Target, recombination protein RecR from the Parcubacteria group: MTGSFHRLSDLFMHFPGIGARQARRFVYHLLALSPAERAELARLITDLGRDIAQCSACQRYFIRHHKIGSRTSSAPEVRLPDLCDLCSDEDRDTTQLLLIEKDADLENVRKTGAYRGHYFVLGGSIPILEKNPELRIRGALLLARVEALAREGLSETILALSATPQGDHTGEYLRLLLEPLAKKHHIQITALGRGLSTGTELEYSDDETIQEALKHRE

Starting binder, a nanobody (VHH): EVQLVESGGGLVQPGGSLRLSCAASGRTDDILLLAWYRQAPGKGRELVAGIIVDVYKKYADSVKGRFTISRDNAKNTLYLQMNSLRPEDTAVYYCAAAKRLTPNPGGGFDAIPDYWGQGTLVTVSS

Predicted complex (target, then binder):
């Protein structure tokens, strides 16, 4: 109990919003589960890395839908680049790229059906006092994606960031970062319209608000 | 296939300057990263400076403010201007190219260069 209990409690304290008391309550809850329930939870946690991939183009986490070959080949499996269902969709508009902070924001926009272009997940946002912005967002990978899409006719990048001071700060950084490629390839940089309330994240916005922001981007 | 050829290494006094050049040839249109690495005696190779899609420049902390990376697209040549050289900068300097960047958990990237030059020796005497 002592070793596993303390290790699990420590790991749970790394969860957002979880302190020591709540972390211990999680471990006691696990002790109260049946052996089968604990085994299922452990298996699901272990399988996350196997079943969930990060898209090499948009950086979105997605579930692999292909079945891994079970052949007993003597040759090592060559790992193919992971490309998600959105980036491999040939019907999506290659002239637009929507820049979003987190996967949850992407899902909220995607389910509206109002956006037909491609996405890029920044992986976060830049705190206002941050001295190393390159550590907070996937800026280098964004530049690589913009360069690749430019060869396919990309003409617009859309900043779909939180309507917060930190989101505004991140937008200013992105405009400076993208400016050389935007000039080189004649790409417009726009931002979602001001229909989002101050302090609102896309993750918590309703479908109508997101649709209006897309319509009134500038 | 990409070929990288370095030049400009040599012996220099502390506080001096050198400019390294790397001529790139072959199929360079899909290269995402051009970079300088260095390897001091008894140490592994370390990134010195890199440039991504001719826009994003990254420097090792130890060389910030002293070294400047640049590229001449017309000549397909990568440069490293090294100023205020120190004995600790003594190393073999390699030009490198990568066609892919891999994300890391901190929001940055890792690159494993696909192509390497043969290296050029820089010695800072003291």
């Amino acid at each position: 109990m002592t070793g596993s209990f303390h290790r699990l409690s420590d790991l749970f304290m790394h969860f957002p919003g979880i302190g020591a008391r709540q972390a211990r309550r999680f471990v006691y809850h696990l002790l109260a589960l049946s052996p089968a329930e604990r085994a299922e939870l452990a298996r699901l946690i272990t399988d996350l890395g196997r079943d969930i991939a990060q898209c090499s183009a948009c950086q979105r986490y997605f579930i692999r839908h292909h079945k891994i070959g079970s052949r007993t080949s003597s040759a090592p499996e060559v790992r193919l680049p992971d490309l998600c269902d959105l980036c491999s969709d040939e019907d999506r508009d290659t002239t637009q790229l929507l820049l979003i902070e987190k996967d949850a924001d992407l899902e909220n926009v995607r389910k509206t059906g109002a956006y037909r272009g491609h996405y890029f997940v920044l992986g976060g946002s830049i705190p206002i006092l941050e001295k190393n912005p390159e550590l907070r967002i996937r800026g280098a990978l964004l530049l690589a994606r913009v360069e690749a899409l430019a060869r396919e006719g990309l003409s617009e990048t859309i900043l779909a960031l939180s309507a917060t001071p930190q989101g505004d700060h991140t937008g200013e950084y992105l405009r400076l970062l993208l400016e050389p490629l935007a000039k080189k390839h004649h790409i417009q940089i726009t931002a979602l319209g001001r229909g989002l309330s101050t302090g609102t994240e896309l993750e918590y916005s309703d479908d109508e608000t997101i649709q209006e922001a897309l319509k009134h981007r500038e | 296939e990409v070929q990288l050829v370095e030049s400009g290494g040599g012996l220099v006094q502390p506080g001096g300057s050198l400019r390294l050049s790397c001529a790139a040839s072959g199929r360079t249109d899909d290269i995402l990263l051009l970079a300088w690495y260095r390897q001091a005696p008894g140490k592994g190779r370390e990134l010195v400076a890199g440039i991504i899609v001719d826009v994003y420049k990254k420097y090792a902390d130890s060389v910030k403010g002293r070294f400047t990376i640049s590229r001449d697209n017309a000549k397909n040549t990568l440069y490293l201007q090294m100023n205020s050289l120190r004995p600790e900068d003594t190393a073999v300097y390699y030009c490198a190219a990568a066609k892919r960047l891999t994300p890391n958990p901190g929001g940055g990237f890792d690159a494993i260069p696909d192509y390497w030059g043969q290296g050029t020796l820089v010695t800072v005497s003291s």

The site centred on a helical face of RecR, where Ala140, Leu141, Leu143 and Ala144 formed a nonpolar patch with Pro180 and Leu181, bordered by strand and loop residues. The nanobody met this patch with Leu32 of CDR1, with Val53, Val55 and Tyr56 of CDR2, and with Leu101 and Phe109 of CDR3. Its Pro103, also in CDR3, rested against the target's strand residues Gln54 and Gln59.

Residues are numbered sequentially along each chain, without an antibody numbering scheme. All structures and binding effects here, however reasonable they look, were computed and not measured. Each step was made on the best design so far, called the template, and compared with it.

## Step 1: R100Y

R100Y, in CDR3, ranked lower than the template. Arg100 had only grazed Pro81 in a target loop, yet the tyrosine variant could not be placed reliably on RecR. So faint a contact did not explain the drop.

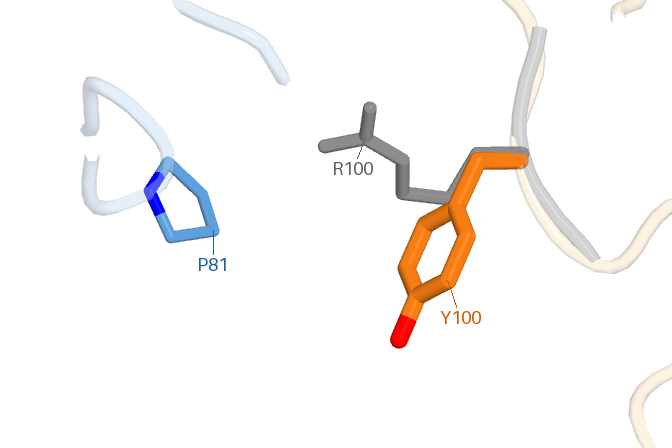
R100Y overlaid on the template's pose, with the old side chain in gray, the new one in orange and the target's Pro81 in blue. Here and below, any dashes link polar atoms that lie close in one sampled model; some don't hold up in repeat predictions, and the text doesn't count them.

## Step 2: R100N

R100N was also expected to hurt. A short, neutral amide replaced the long arginine near the target's Pro81, and the modelled complex became uncertain. Both substitutions removed a positive charge, but the contacts showed no partner for that charge, so the cause remained open.

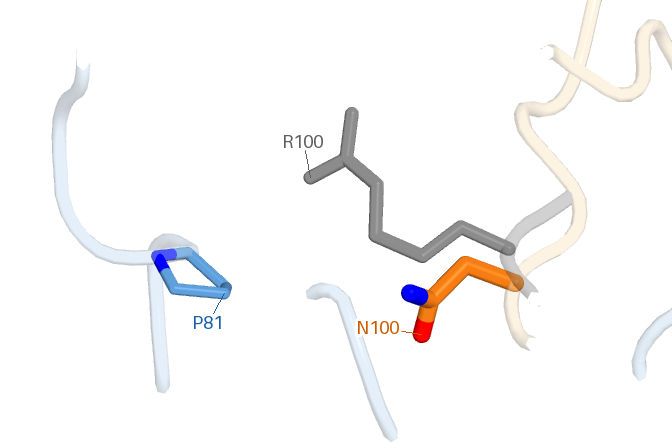
R100N beside the target's Pro81.

## Step 3: V53N and P103H

The predicted effect of V53N with P103H was negative. In the template, Val53 of CDR2 lay against the target's Leu143, Glu147 and Leu181, while Pro103 of CDR3 met Gln54 and Gln59. The variant had no dependable binding geometry. A polar amide between leucines may have been costly, as may the loss of proline's backbone constraint, but the two effects could not be separated.

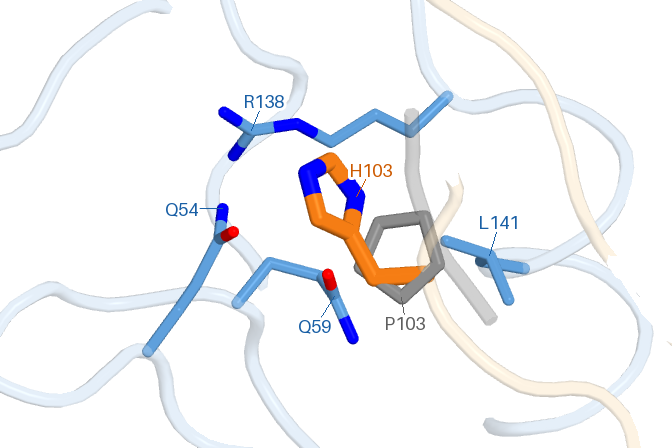
P103H with target residues Gln54, Gln59, Arg138 and Leu141.

## Step 4: Y56S

Y56S was predicted to be damaging. This CDR2 tyrosine had spanned the target's Glu134, Ala140 and Leu143, and with serine the nanobody's placement was unclear. Serine keeps a hydroxyl but has neither the ring nor the reach, so it probably left that helical surface uncovered.

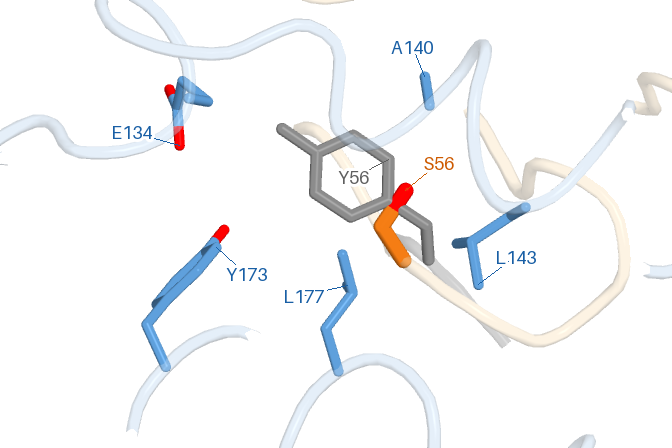
Y56S overlaid on the template's pose, near the target's Glu134, Ala140 and Leu143.

## Step 5: V55F

V55F ranked below the template. Val55 of CDR2 had nestled among the target's Leu143, Pro180 and Leu181. Phenylalanine is also nonpolar but much larger, which suggested that room there was limited. No trustworthy model of the new complex was available to confirm crowding.

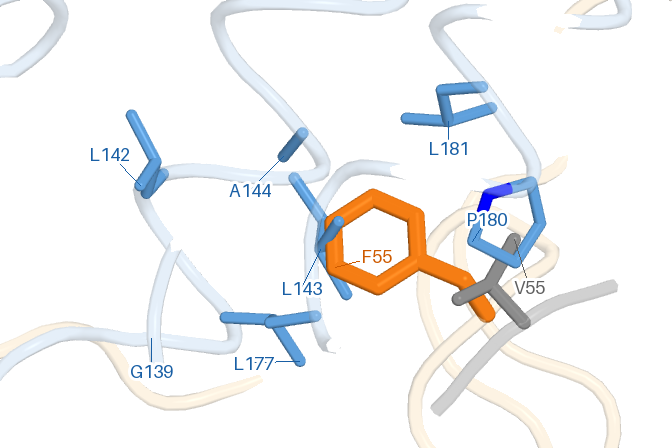
V55F superimposed on the template's pose, among target residues including Leu143, Pro180 and Leu181.

## Step 6: Y56W and P103L

Together, Y56W and P103L were expected to hurt. Tyr56 had contacted the target's Glu134, Ala140 and Leu143, and Pro103 its Gln54 and Gln59, but where their replacements sat could not be established. The larger indole may have fitted poorly, or leucine may have loosened CDR3. Neither mutation was tested alone.

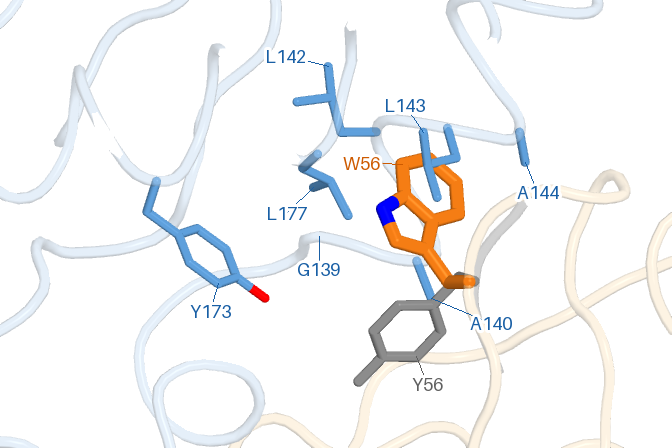
Y56W overlaid on the template's pose, with the target's Ala140, Leu143, Tyr173 and Leu177.

## Step 7: Y56A

Y56A had a negative predicted effect, so the starting design remained the template. Only a methyl group was left in place of the side chain that had covered the target's Ala140 and Leu143, and no convincing arrangement emerged. Alanine and serine both fell short, suggesting that a small residue could not replace this ring whatever its polarity.

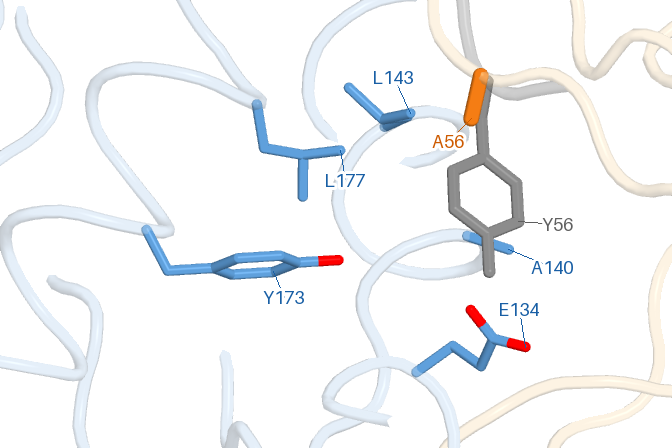
Y56A set on the template's pose, facing the target's Glu134, Ala140 and Leu143.

## Step 8: T102F

T102F ranked far higher and became the new template. Thr102 of CDR3 had made no consistent contact with RecR, whereas Phe102 lay against the target's loop residues Arg79 and Pro81. An aromatic face suits both a proline ring and the long side chain of arginine.

Elsewhere, the binder's Asp110 gained a salt bridge to Arg79, and its Ile112 settled against the same arginine, while Pro103 lost contact with the target's Gln59. The likely benefit was that CDR3 now held this loop in addition to the helical patch.

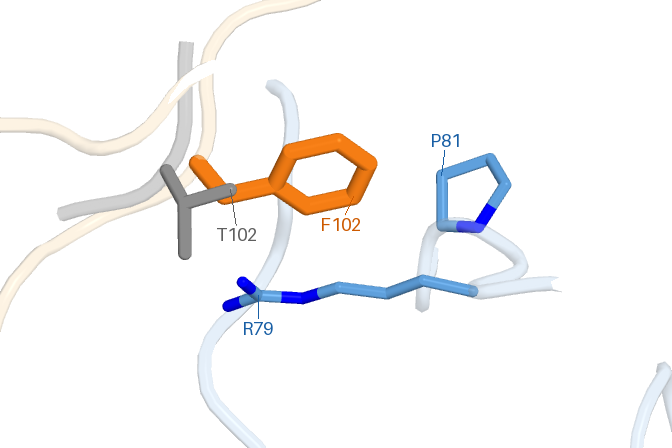
T102F with the target's Arg79 and Pro81.

## Step 9: R100Y and N104A

R100Y combined with N104A was predicted to be advantageous, and both CDR3 mutations were carried forward. Arg100 by now rested against the target's Pro81, and Tyr100 kept that contact, offering a ring to the proline. Neither Asn104 nor Ala104 engaged the target consistently.

R100Y alone had ranked lower in step 1. Phe102 may since have created a setting that suited tyrosine, or N104A may have supplied the gain through the shape of the loop. A mutation's result in one background need not hold in another.

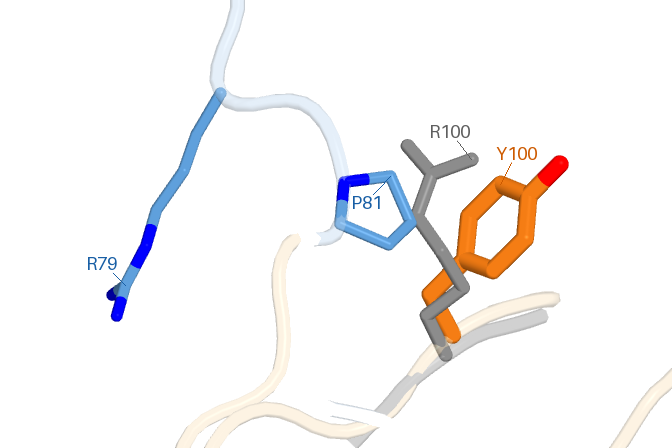
R100Y next to the target's Arg79 and Pro81.

## Step 10: F102L and P105G

F102L with P105G was predicted to be tolerated, ranking about level with the template, which was kept. Leu102 preserved the contacts with the target's Arg79 and Pro81, so an aromatic ring did not appear essential there. Position 105 had no lasting target contact as either proline or glycine.

Elsewhere in CDR3, Leu101 reached the target's Ala144, Pro103 reached Ser56, and Gly107 formed a hydrogen bond from its backbone to that of Leu135. These added contacts brought no net predicted gain.

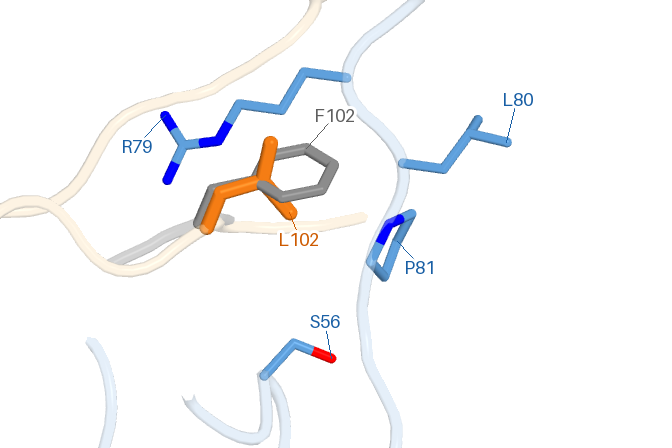
F102L among target residues Ser56, Arg79, Leu80 and Pro81.

## Step 11: Y56R and F109M

Y56R with F109M was expected to hurt badly. Tyr56 of CDR2 had covered the target's Ala140 and Leu143, and Phe109 of CDR3 its Ala140 and Leu141. With both rings gone, the variant could not be positioned with any certainty. A charged arginine and a flexible methionine were plausibly poor substitutes on this nonpolar surface, though the share due to each was unknown.

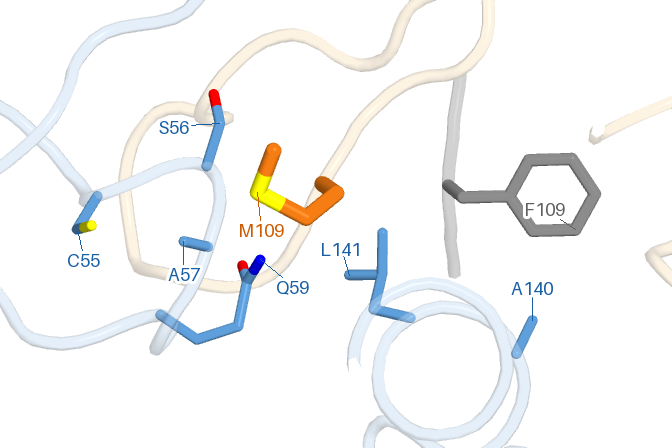
F109M overlaid on the template's pose, near the target's Gln59, Ala140 and Leu141.

## Step 12: G106A

G106A was expected to help, and it joined the template. Like the glycine before it, Ala106 of CDR3 only brushed the target's Glu134 and Leu135, although the binder's Pro103 gained a contact with the target's Ser56. The direct contacts explained little. Alanine restricts the backbone more than glycine does and may have steadied the loop.

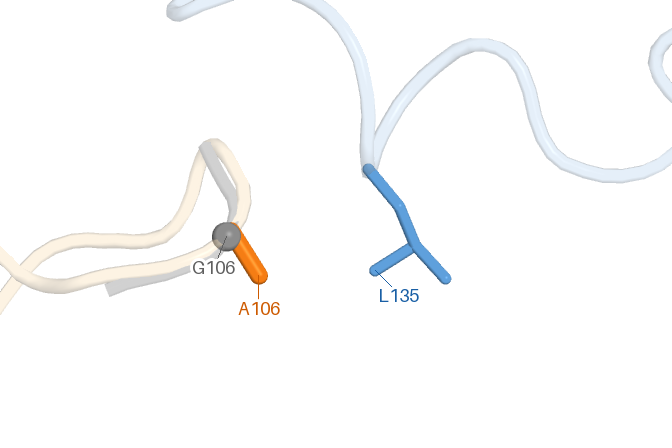
G106A beside the target's Leu135.

## Step 13: I52T and G107E

The predicted effect of I52T with G107E was strongly negative. Ile52 of CDR2 had leaned on the target's Ala140, while Gly107 of CDR3 skimmed Glu134, Leu135, Ile137 and Arg138. The variant's binding mode was unresolved. Threonine may have weakened a nonpolar contact, or glutamate may have been repelled by Glu134 despite the nearby Arg138. The paired change could not distinguish these possibilities.

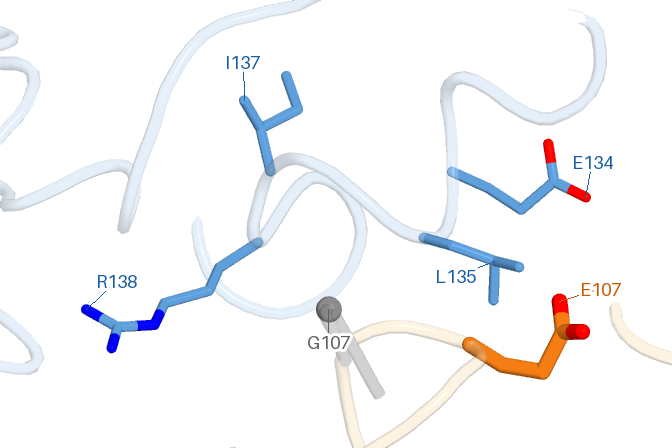
G107E superimposed on the template's pose, with the target's Glu134, Leu135, Ile137 and Arg138.

## Step 14: L32Y and A106Y

L32Y and A106Y together were predicted to be roughly neutral and were not retained. Leu32 of CDR1 had touched the target's Ala144, and Tyr32 extended along that helix to Glu147 and Ala148 as well. Tyr106, for all its bulk, still made only glancing contact with the target's Glu134 and Leu135. Both positions seemed to have room for a ring, with no evident overall benefit.

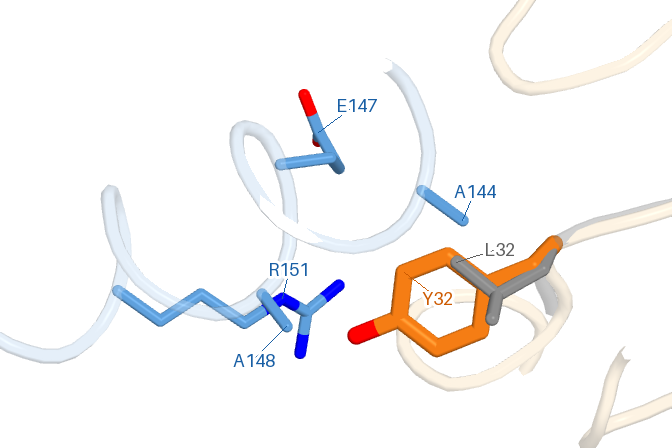
L32Y along the target's Ala144, Glu147, Ala148 and Arg151.

## Step 15: F109V

F109V ranked lower than the template. Val109 still met the target's Ala140 and Leu141, but other binder residues lost target partners: Val53 lost Leu181, Leu101 lost Leu141, and Pro103 lost Ser56. The larger phenylalanine therefore seemed to help seat both CDR2 and CDR3, beyond making its own contacts.

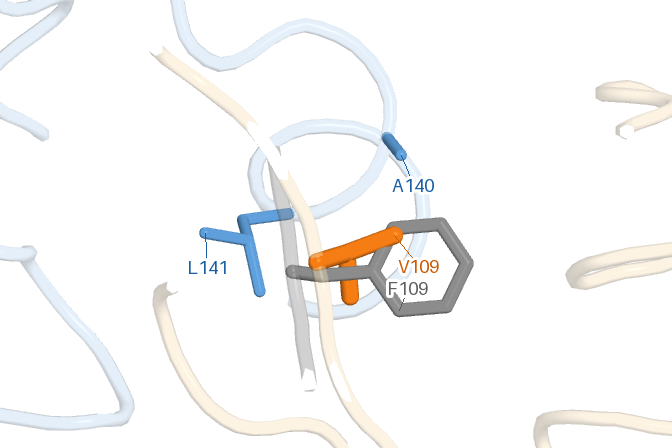
F109V against the target's Ala140 and Leu141.

## Step 16: G107V

G107V left the ranking about the same, and the template stood. Where Gly107 had only skirted the target, Val107 pressed against its Gly123, Leu135, Arg136, Ile137 and Arg138. A side chain could evidently fit at this CDR3 position, but the contacts did not explain why the closer fit earned nothing.

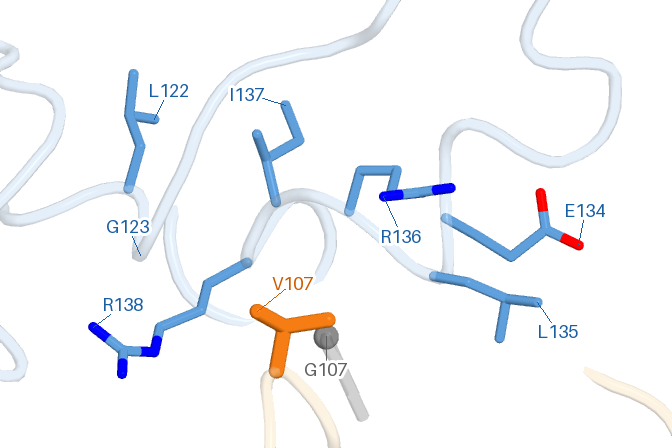
G107V with the target's Gly123 and the stretch from Glu134 to Arg138.

## The final design and the target's preferences

The best design was the template from step 12, carrying R100Y, T102F, N104A and G106A, all in CDR3. It ranked far higher than the start, and its interface was modelled with confidence.

Final sequence: EVQLVESGGGLVQPGGSLRLSCAASGRTDDILLLAWYRQAPGKGRELVAGIIVDVYKKYADSVKGRFTISRDNAKNTLYLQMNSLRPEDTAVYYCAAAKYLFPAPAGGFDAIPDYWGQGTLVTVSS

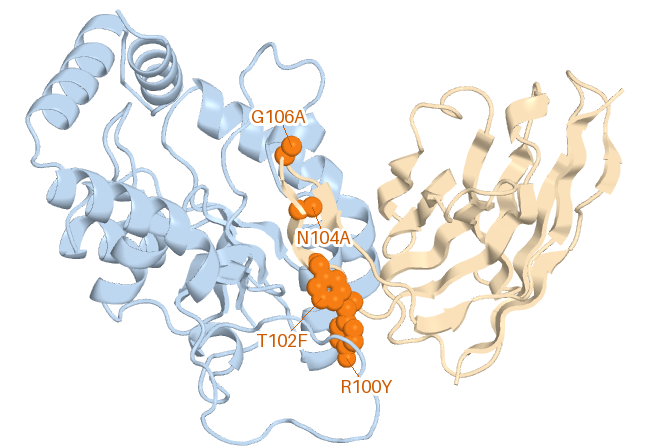
The whole final complex, with RecR in pale blue, the nanobody in pale orange and the side chains that differ from the start as orange spheres.

The predictions favored nonpolar coverage of the target's helical patch. The binder's Ile52, Val53, Val55 and Tyr56 covered the surface from Ala140 and Leu143 across to Leu177, Pro180 and Leu181. Its Leu101 and Phe109 met the target's Leu141, and its Leu32 met Ala144. At the margins, the binder's Asp29 made a backbone hydrogen bond to Arg151, and its Pro103 lay against Gln54 and Ser56.

They also favored a hold on the target loop from Arg79 to Pro81. This called for a sizeable hydrophobic residue at binder position 102, either phenylalanine or, in the combination tested, leucine, with Tyr100 and Ile112 alongside. Alanine was preferred to glycine at 106, while extra bulk at 32 and 106 together, or at 107, offered no predicted advantage.

The changes to avoid were small residues at 56, valine at 109 and phenylalanine at 55. Polar or charged replacements at 52, 53 and 107 were also suspect, though they were seen only in pairs. Overall, the predictions favored aliphatic side chains at 52, 53 and 55, tyrosine at 56, phenylalanine at 109, and a hydrophobic anchor at 102 against the target's loop.